# Mutations in a minibinder against a DUF4286 family protein

The target was a DUF4286 family protein from Acidobacteriota.

Target sequence: MKMLIYQVEIKISENIADRFEDYMLKQHIPDVMATGLFQRYVFSRRGSQTYQVQYFTDHRSLSLYLEKEASRLRADFIRNFPDNVIIERQTLEILGMS

Starting binder sequence: DDEEEDDRFVVTPEELKNGKYAFEVYDAKNGEFRTVIILEPMTKEEAEKVAKKIKKAYEELAKR

This is the structural model for those sequences.
Amino acid sequence: MKMLIYQVEIKISENIADRFEDYMLKQHIPDVMATGLFQRYVFSRRGSQTYQVQYFTDHRSLSLYLEKEASRLRADFIRNFPDNVIIERQTLEILGMS
Amino acid sequence: DDEEEDDRFVVTPEELKNGKYAFEVYDAKNGEFRTVIILEPMTKEEAEKVAKKIKKAYEELAKR
Repeated sequence: MKMLIYQVEIKISENIADRFEDYMLKQHIPDVMATGLFQRYVFSRRGSQTYQVQYFTDHRSLSLYLEKEASRLRADFIRNFPDNVIIERQTLEILGMS
Repeated sequence: DDEEEDDRFVVTPEELKNGKYAFEVYDAKNGEFRTVIILEPMTKEEAEKVAKKIKKAYEELAKR
């Protein structure tokens, strides 16, 4: 089984940072993890406006998430942050970790 | 031989403003995401049908 990181990079306006961090930590990330399709996450900030969530998973679990769960969870995110965010997504193949 | 499963492409509809949709295409073989935006408004039911058509188009192109 090949392990992957599903990475979501989010750029925001600084004025929403506290509300965004609170929403991500208390609602969105827990809802994503509750799908049971990810083993763990890392939520990180680079500077004052760029955030990354890295979800650890595999190819099949990610495909199920994108097919069955992502639309509703993304709709919930957009209801909370309809403007002032830019989102980029990618996967990373894990070549090693300790 | 290279065909692992029929699940190579996953298409996720995302509702935009004014009834329009973006369709994110995940290519599991290459680990890439691409976005297709359809400029004409549609209903959620129409978007689900379009997502299936986009998936089939990607599957056919991947064959040759």

All structures, and all judgments of whether a mutation strengthened, weakened or preserved binding, were computed rather than measured.

## Step 1: E24D

When the binder carried E24D, its predicted affinity rose sharply. Glu24, on the binder's second strand, had formed salt bridges with target Arg74 and Arg89, whereas Asp24 bridged only to Arg74. The shorter side chain may have held its negative charge in a better position. This design became the parent, the basis for further mutations.

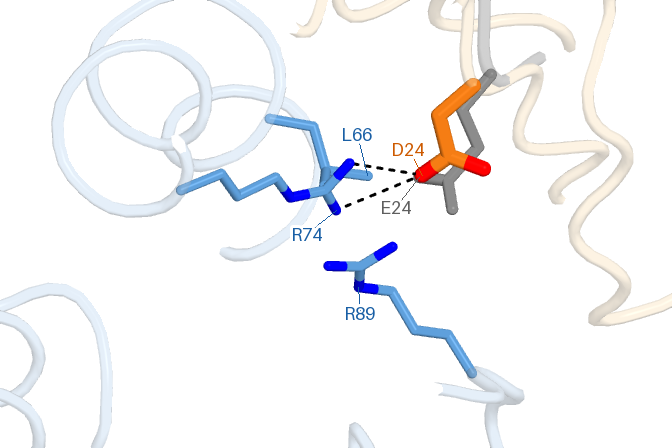
E24D beside target Leu66, Arg74 and Arg89, with the old side chain in gray, the new in orange and target residues in blue. These views use one predicted model apiece and draw its polar contacts as dashes; some don't hold up in repeat predictions, and the text doesn't count them.

## Step 2: P13Q

In the model, P13Q rendered the binder far less sticky toward the target, and the parent was kept. This first-strand position retained its backbone hydrogen bond to target Ser71, and binder Asp24 regained its bridge to target Arg89. The contacts did not explain the loss; proline's rigidity may have mattered.

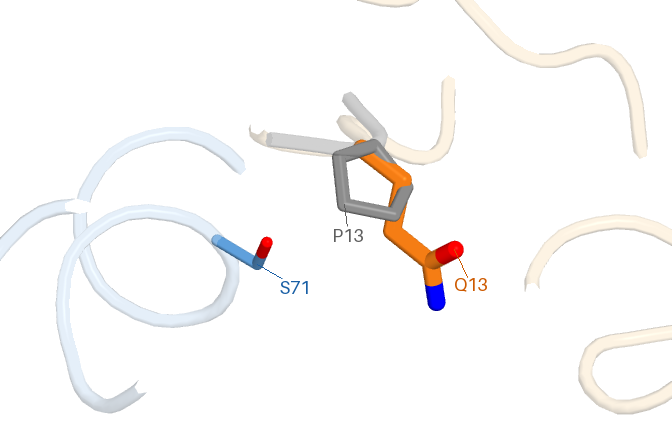
P13Q beside target Ser71.

## Step 3: V10S

When V10S was applied, predicted binding went down steeply, so the parent stood. Val10, on the first strand, had rested against target Ser63, Leu66 and Glu67, but the serine variant could not be placed reliably on the target. This parent may have depended on valine's nonpolar surface.

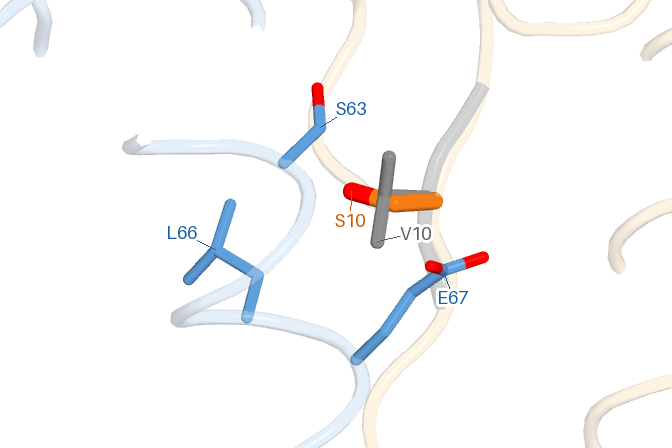
V10S overlaid on the parent's pose, with target Ser63, Leu66 and Glu67.

## Step 4: Y58F

For predicted binding, Y58F was essentially inconsequential and was not adopted. Neither ring at this position in the binder's second helix made lasting contact with the target, which suggested that the hydroxyl contributed little.

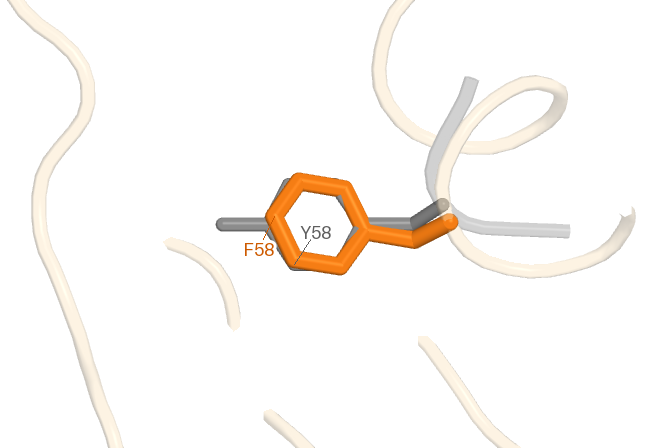
Y58F, with no target residue close enough to draw.

## Step 5: L16G

With L16G in the binder, its predicted affinity rose, and the variant became the parent. Neither residue at this first-strand position steadily touched the target. Elsewhere, binder Asp6 settled against target His59, while binder Asp7 gained a backbone hydrogen bond to His59 and approached the target's like-charged Glu67. Binder Glu14 lost contact with target Ile78. Glycine's flexibility may have allowed a favorable readjustment.

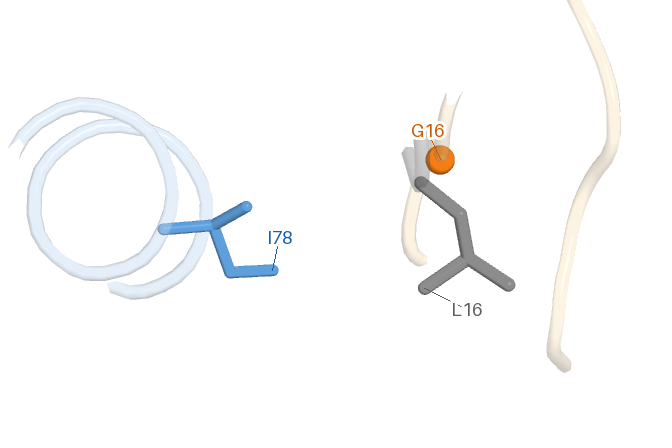
L16G near target Ile78.

## Step 6: T12K

T12K was predicted to make the binder much less sticky and was discarded. Thr12, on the first strand, had hydrogen-bonded to the backbone of target Leu66 and fitted against target Ala70 and Ser71. With lysine, no dependable binding arrangement emerged. Its long, charged chain probably could not reproduce threonine's close fit.

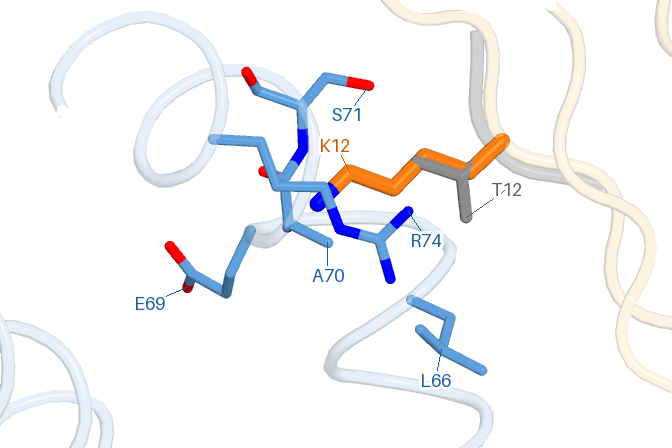
T12K overlaid on the parent's pose, with target Leu66, Glu69, Ala70, Ser71 and Arg74.

## Step 7: V10S and E59F

When V10S and E59F were applied together, predicted binding went up, and both were carried forward. Binder Ser10 hydrogen-bonded to target Ser63 while lying against Leu66 and Glu67. Position 59, in the binder's second helix, had no stable target contact before or after.

Salt bridges formed from binder Asp24 to target Arg89 and from binder Lys55 to target Glu67. Binder Asp7 no longer sat near Glu67, plausibly easing repulsion, and binder Asp6 left target His59. Since V10S alone had fared badly, serine's value apparently depended on context, whether E59F, the inherited L16G or both.

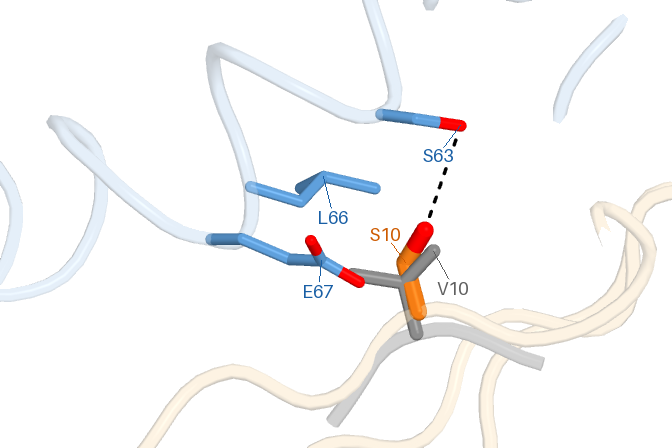
V10S beside target Ser63, Leu66 and Glu67.

## Step 8: Y26F

For modelled binding, Y26F was very harmful, and tyrosine stayed. Tyr26, on the second strand, had lain against target Leu62, Leu66 and Thr91 and hydrogen-bonded to Thr91. Removing only its hydroxyl left the binder's placement uncertain, suggesting that this hydrogen bond helped anchor the ring.

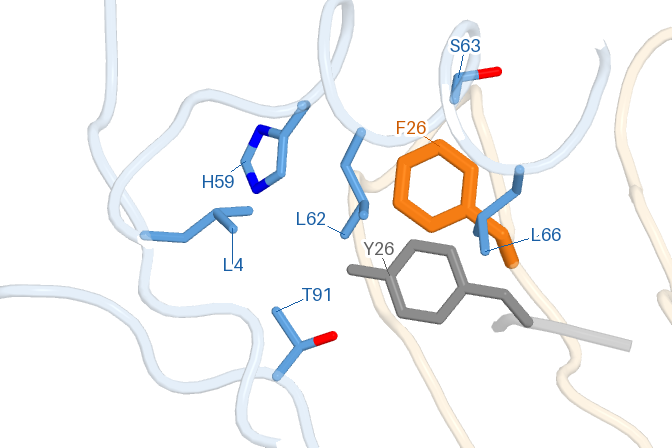
Y26F among target Leu4, His59, Leu62, Ser63, Leu66 and Thr91.

## Step 9: D7H, T12W and F33R

When the binder carried D7H, T12W and F33R, its predicted affinity fell sharply; no convincing complex emerged, and the parent remained. Binder Asp7 had contacted target His59, and binder Thr12 had sat against target Ala70, Ser71 and Arg74. Phe33, on the binder's third strand, had nestled among target Tyr6, Leu66, Arg89 and Gln90. Tryptophan may have been too bulky, and the new arginine repelled by Arg89, but the effects were not separated.

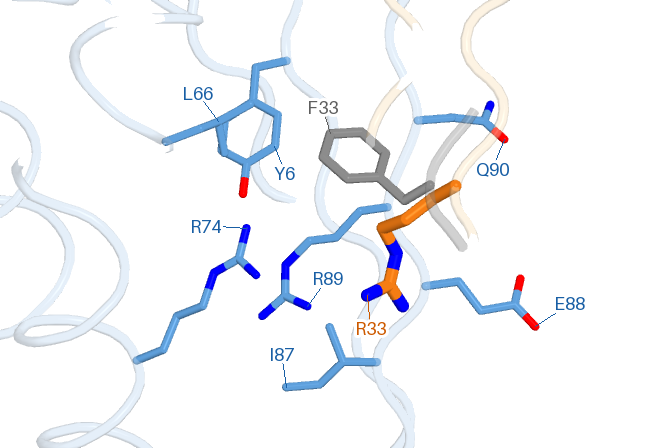
F33R overlaid on the parent's pose, with target residues including Tyr6, Leu66, Arg89 and Gln90.

## Step 10: L39D

In the prediction, L39D left the binder far less sticky, and it was set aside. Leu39 lay in a binder loop without persistent target contact, yet the variant had no well-defined bound position. Direct contacts offered no explanation; the new charge may have disturbed the loop in this parent.

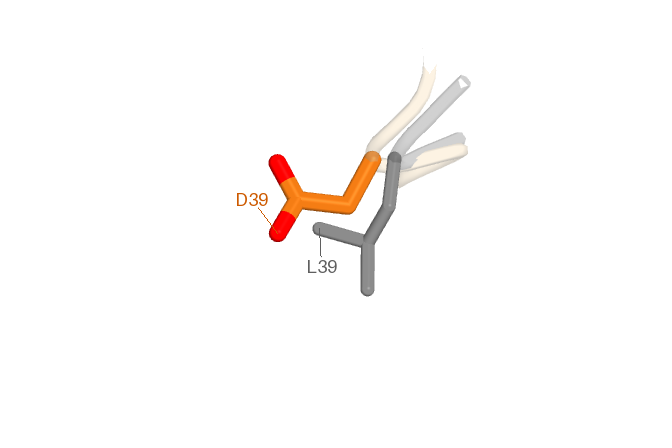
L39D overlaid on the parent's pose, with no target residue close enough to draw.

## Step 11: K55N

Once K55N was applied, computed binding dropped steeply, so lysine was retained. Lys55, in the binder's second helix, had formed a salt bridge with target Glu67. Asparagine, shorter and neutral, could not supply that charge pairing, which may be why the variant could not be positioned with confidence.

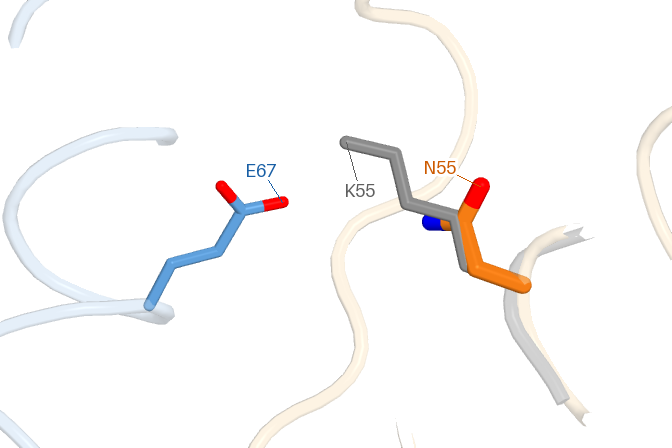
K55N overlaid on the parent's pose, with target Glu67.

## Step 12: D7T and D24H

For predicted binding, D7T with D24H was very harmful, and neither was kept. Asp7, in the binder's first helix, had touched target His59 and made a backbone hydrogen bond to it, while binder Asp24 had paired with target Arg74 and Arg89. The variant's binding geometry was unresolved. Losing the negative charge beside the arginines was a plausible cause, though D7T may have contributed.

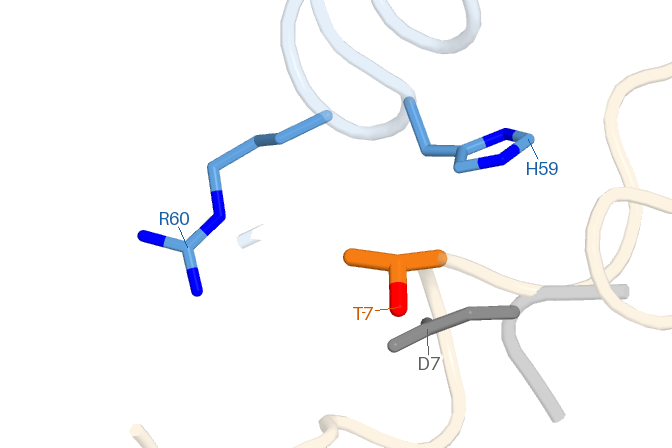
D7T beside target His59 and Arg60.

## Step 13: E14T and F33Y

With E14T and F33Y in the binder, its expected affinity fell greatly, leaving the parent unchanged. Glu14, on the first strand, had by now formed salt bridges with target Arg74 and Arg89. Threonine removed that charge, while tyrosine added a hydroxyl to the ring that had met target Tyr6 and Leu66. Either could have accounted for the lack of a reliable complex.

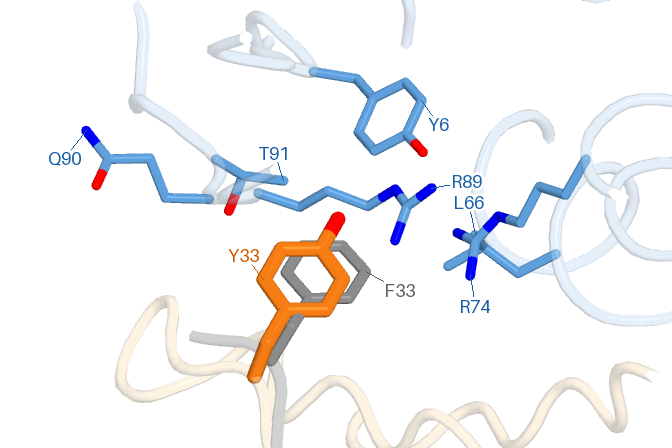
F33Y overlaid on the parent's pose, with target residues including Tyr6, Leu66, Arg89 and Gln90.

## Step 14: T12D and F33Y

As modelled, T12D and F33Y rendered the binder much less sticky, with no settled placement, and both were dropped. Aspartate lacked the hydroxyl with which binder Thr12 presumably bonded to the backbone of target Leu66. Tyrosine might also have crowded the site of binder Phe33, but it was never tested alone.

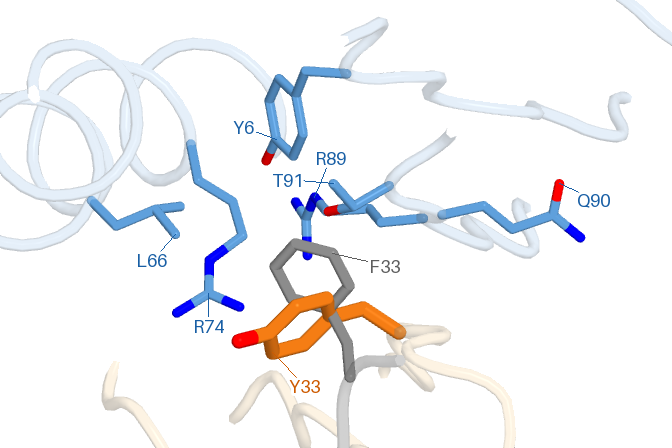
F33Y among target Tyr6, Leu66, Arg74, Arg89, Gln90 and Thr91.

## Step 15: E14I

When E14I was applied, predicted binding went far down, and glutamate stayed. Binder Glu14 had leaned on target Arg74 and paired with both Arg74 and Arg89, whereas the isoleucine variant gave no trustworthy pose. This single mutation suggested that nonpolar bulk could not replace an acid beside these arginines.

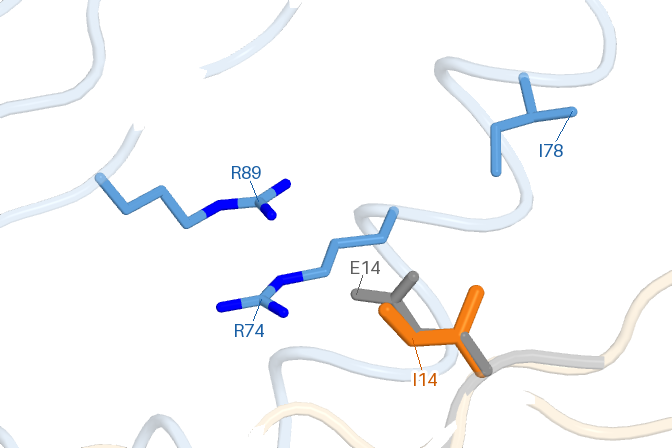
E14I overlaid on the parent's pose, with target Arg74, Ile78 and Arg89.

## Step 16: A28M

For computed binding, A28M was strongly detrimental and was rejected. Ala28, in a binder loop, had only grazed target His59. Methionine packed against that histidine, but binder Asp7 lost its backbone hydrogen bond to it. The added bulk may have upset the local fit.

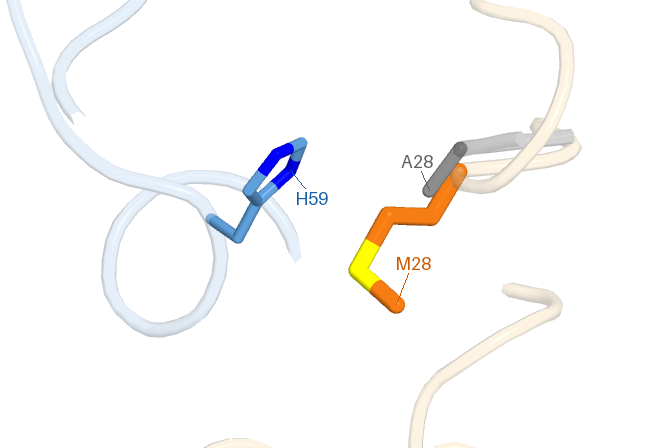
A28M beside target His59.

## Step 17: E14D, D24R and F33Y

When the binder carried E14D, D24R and F33Y, its predicted affinity plunged; its position became uncertain, and the parent was retained. Of the binder acids paired with target Arg74 and Arg89, one was shortened and the other reversed in charge. Repulsion seemed likely, but its effect could not be separated from the shortening or from the hydroxyl added to binder Phe33.

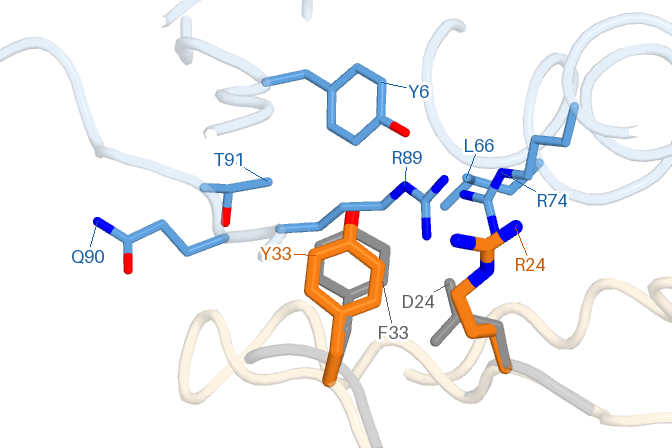
F33Y and D24R overlaid on the parent's pose, with target residues including Tyr6, Leu66, Arg74 and Arg89.

## Step 18: A28V

A28V made the modelled binder far less sticky, so alanine remained. Valine turned the loop's glancing contact with target His59 into closer packing, this time without costing binder Asp7 its hydrogen bond. The contacts alone did not explain the decline, although valine and methionine together suggested that the loop needed a small residue here.

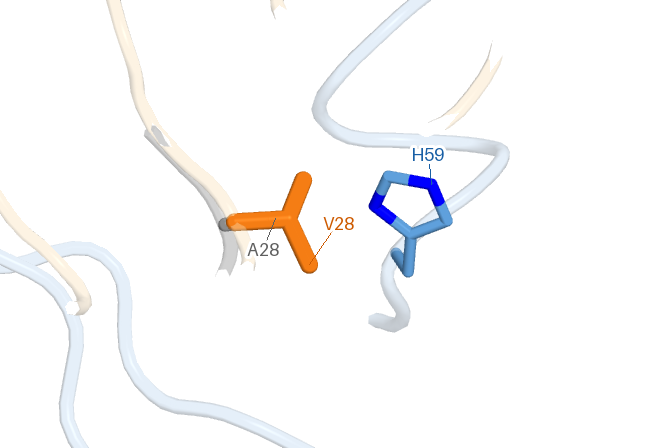
A28V beside target His59.

## Step 19: I37P, L39D and Y58F

When I37P, L39D and Y58F were applied, predicted binding went up, and all three were kept. These binder positions, in the third strand, a loop and the second helix respectively, made no sustained target contact before or after, so contacts did not explain the gain. Alone, L39D had been very unfavorable and Y58F, in an earlier parent, roughly neutral. Proline may have reshaped the backbone to accommodate aspartate, but no variant isolated its role.

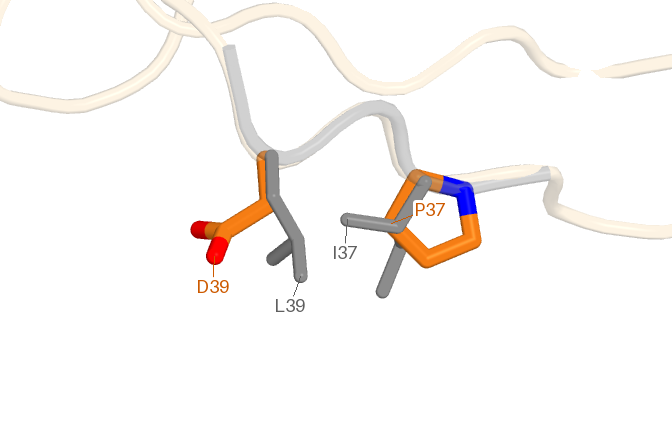
I37P and L39D, with no target residue close enough to draw.

## The resulting design

The best design came from step 19 and carried V10S, L16G, E24D, I37P, L39D, Y58F and E59F. Its predicted binding was far better than that of the starting binder, and its interface was modelled with confidence.

Final binder sequence: DDEEEDDRFSVTPEEGKNGKYAFDVYDAKNGEFRTVPIDEPMTKEEAEKVAKKIKKAFFELAKR

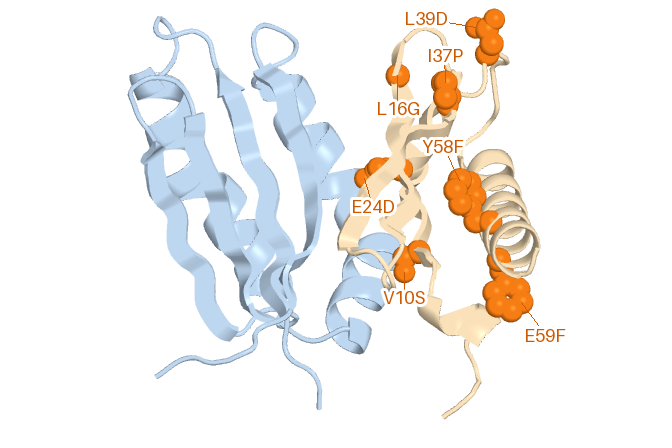
The final complex, with the target in pale blue, the binder in pale orange and side chains that differ from the start as orange spheres.

## What the target wanted from a binder

The predictions favored acids facing target Arg74 and Arg89, with glutamate at binder position 14 and the shorter aspartate at 24, and a lysine at 55 opposite target Glu67. Around target Leu66, they favored binder Thr12 and Tyr26, which combined close packing with hydrogen bonds, and retained the nonpolar ring of Phe33, which was only ever changed alongside other residues. Backbone hydrogen bonds joined binder Asp7, Pro13 and Gly31 to target His59, Ser71 and Thr91, respectively.

In the binder, the predictions disfavored removing those charges, placing a long or charged residue at 12, exchanging Pro13 for glutamine, deleting the Tyr26 hydroxyl or enlarging Ala28. Gly16 appeared to help indirectly. Ser10 and Asp39 were favored only in combination with other mutations, so their predicted value depended on the surrounding sequence.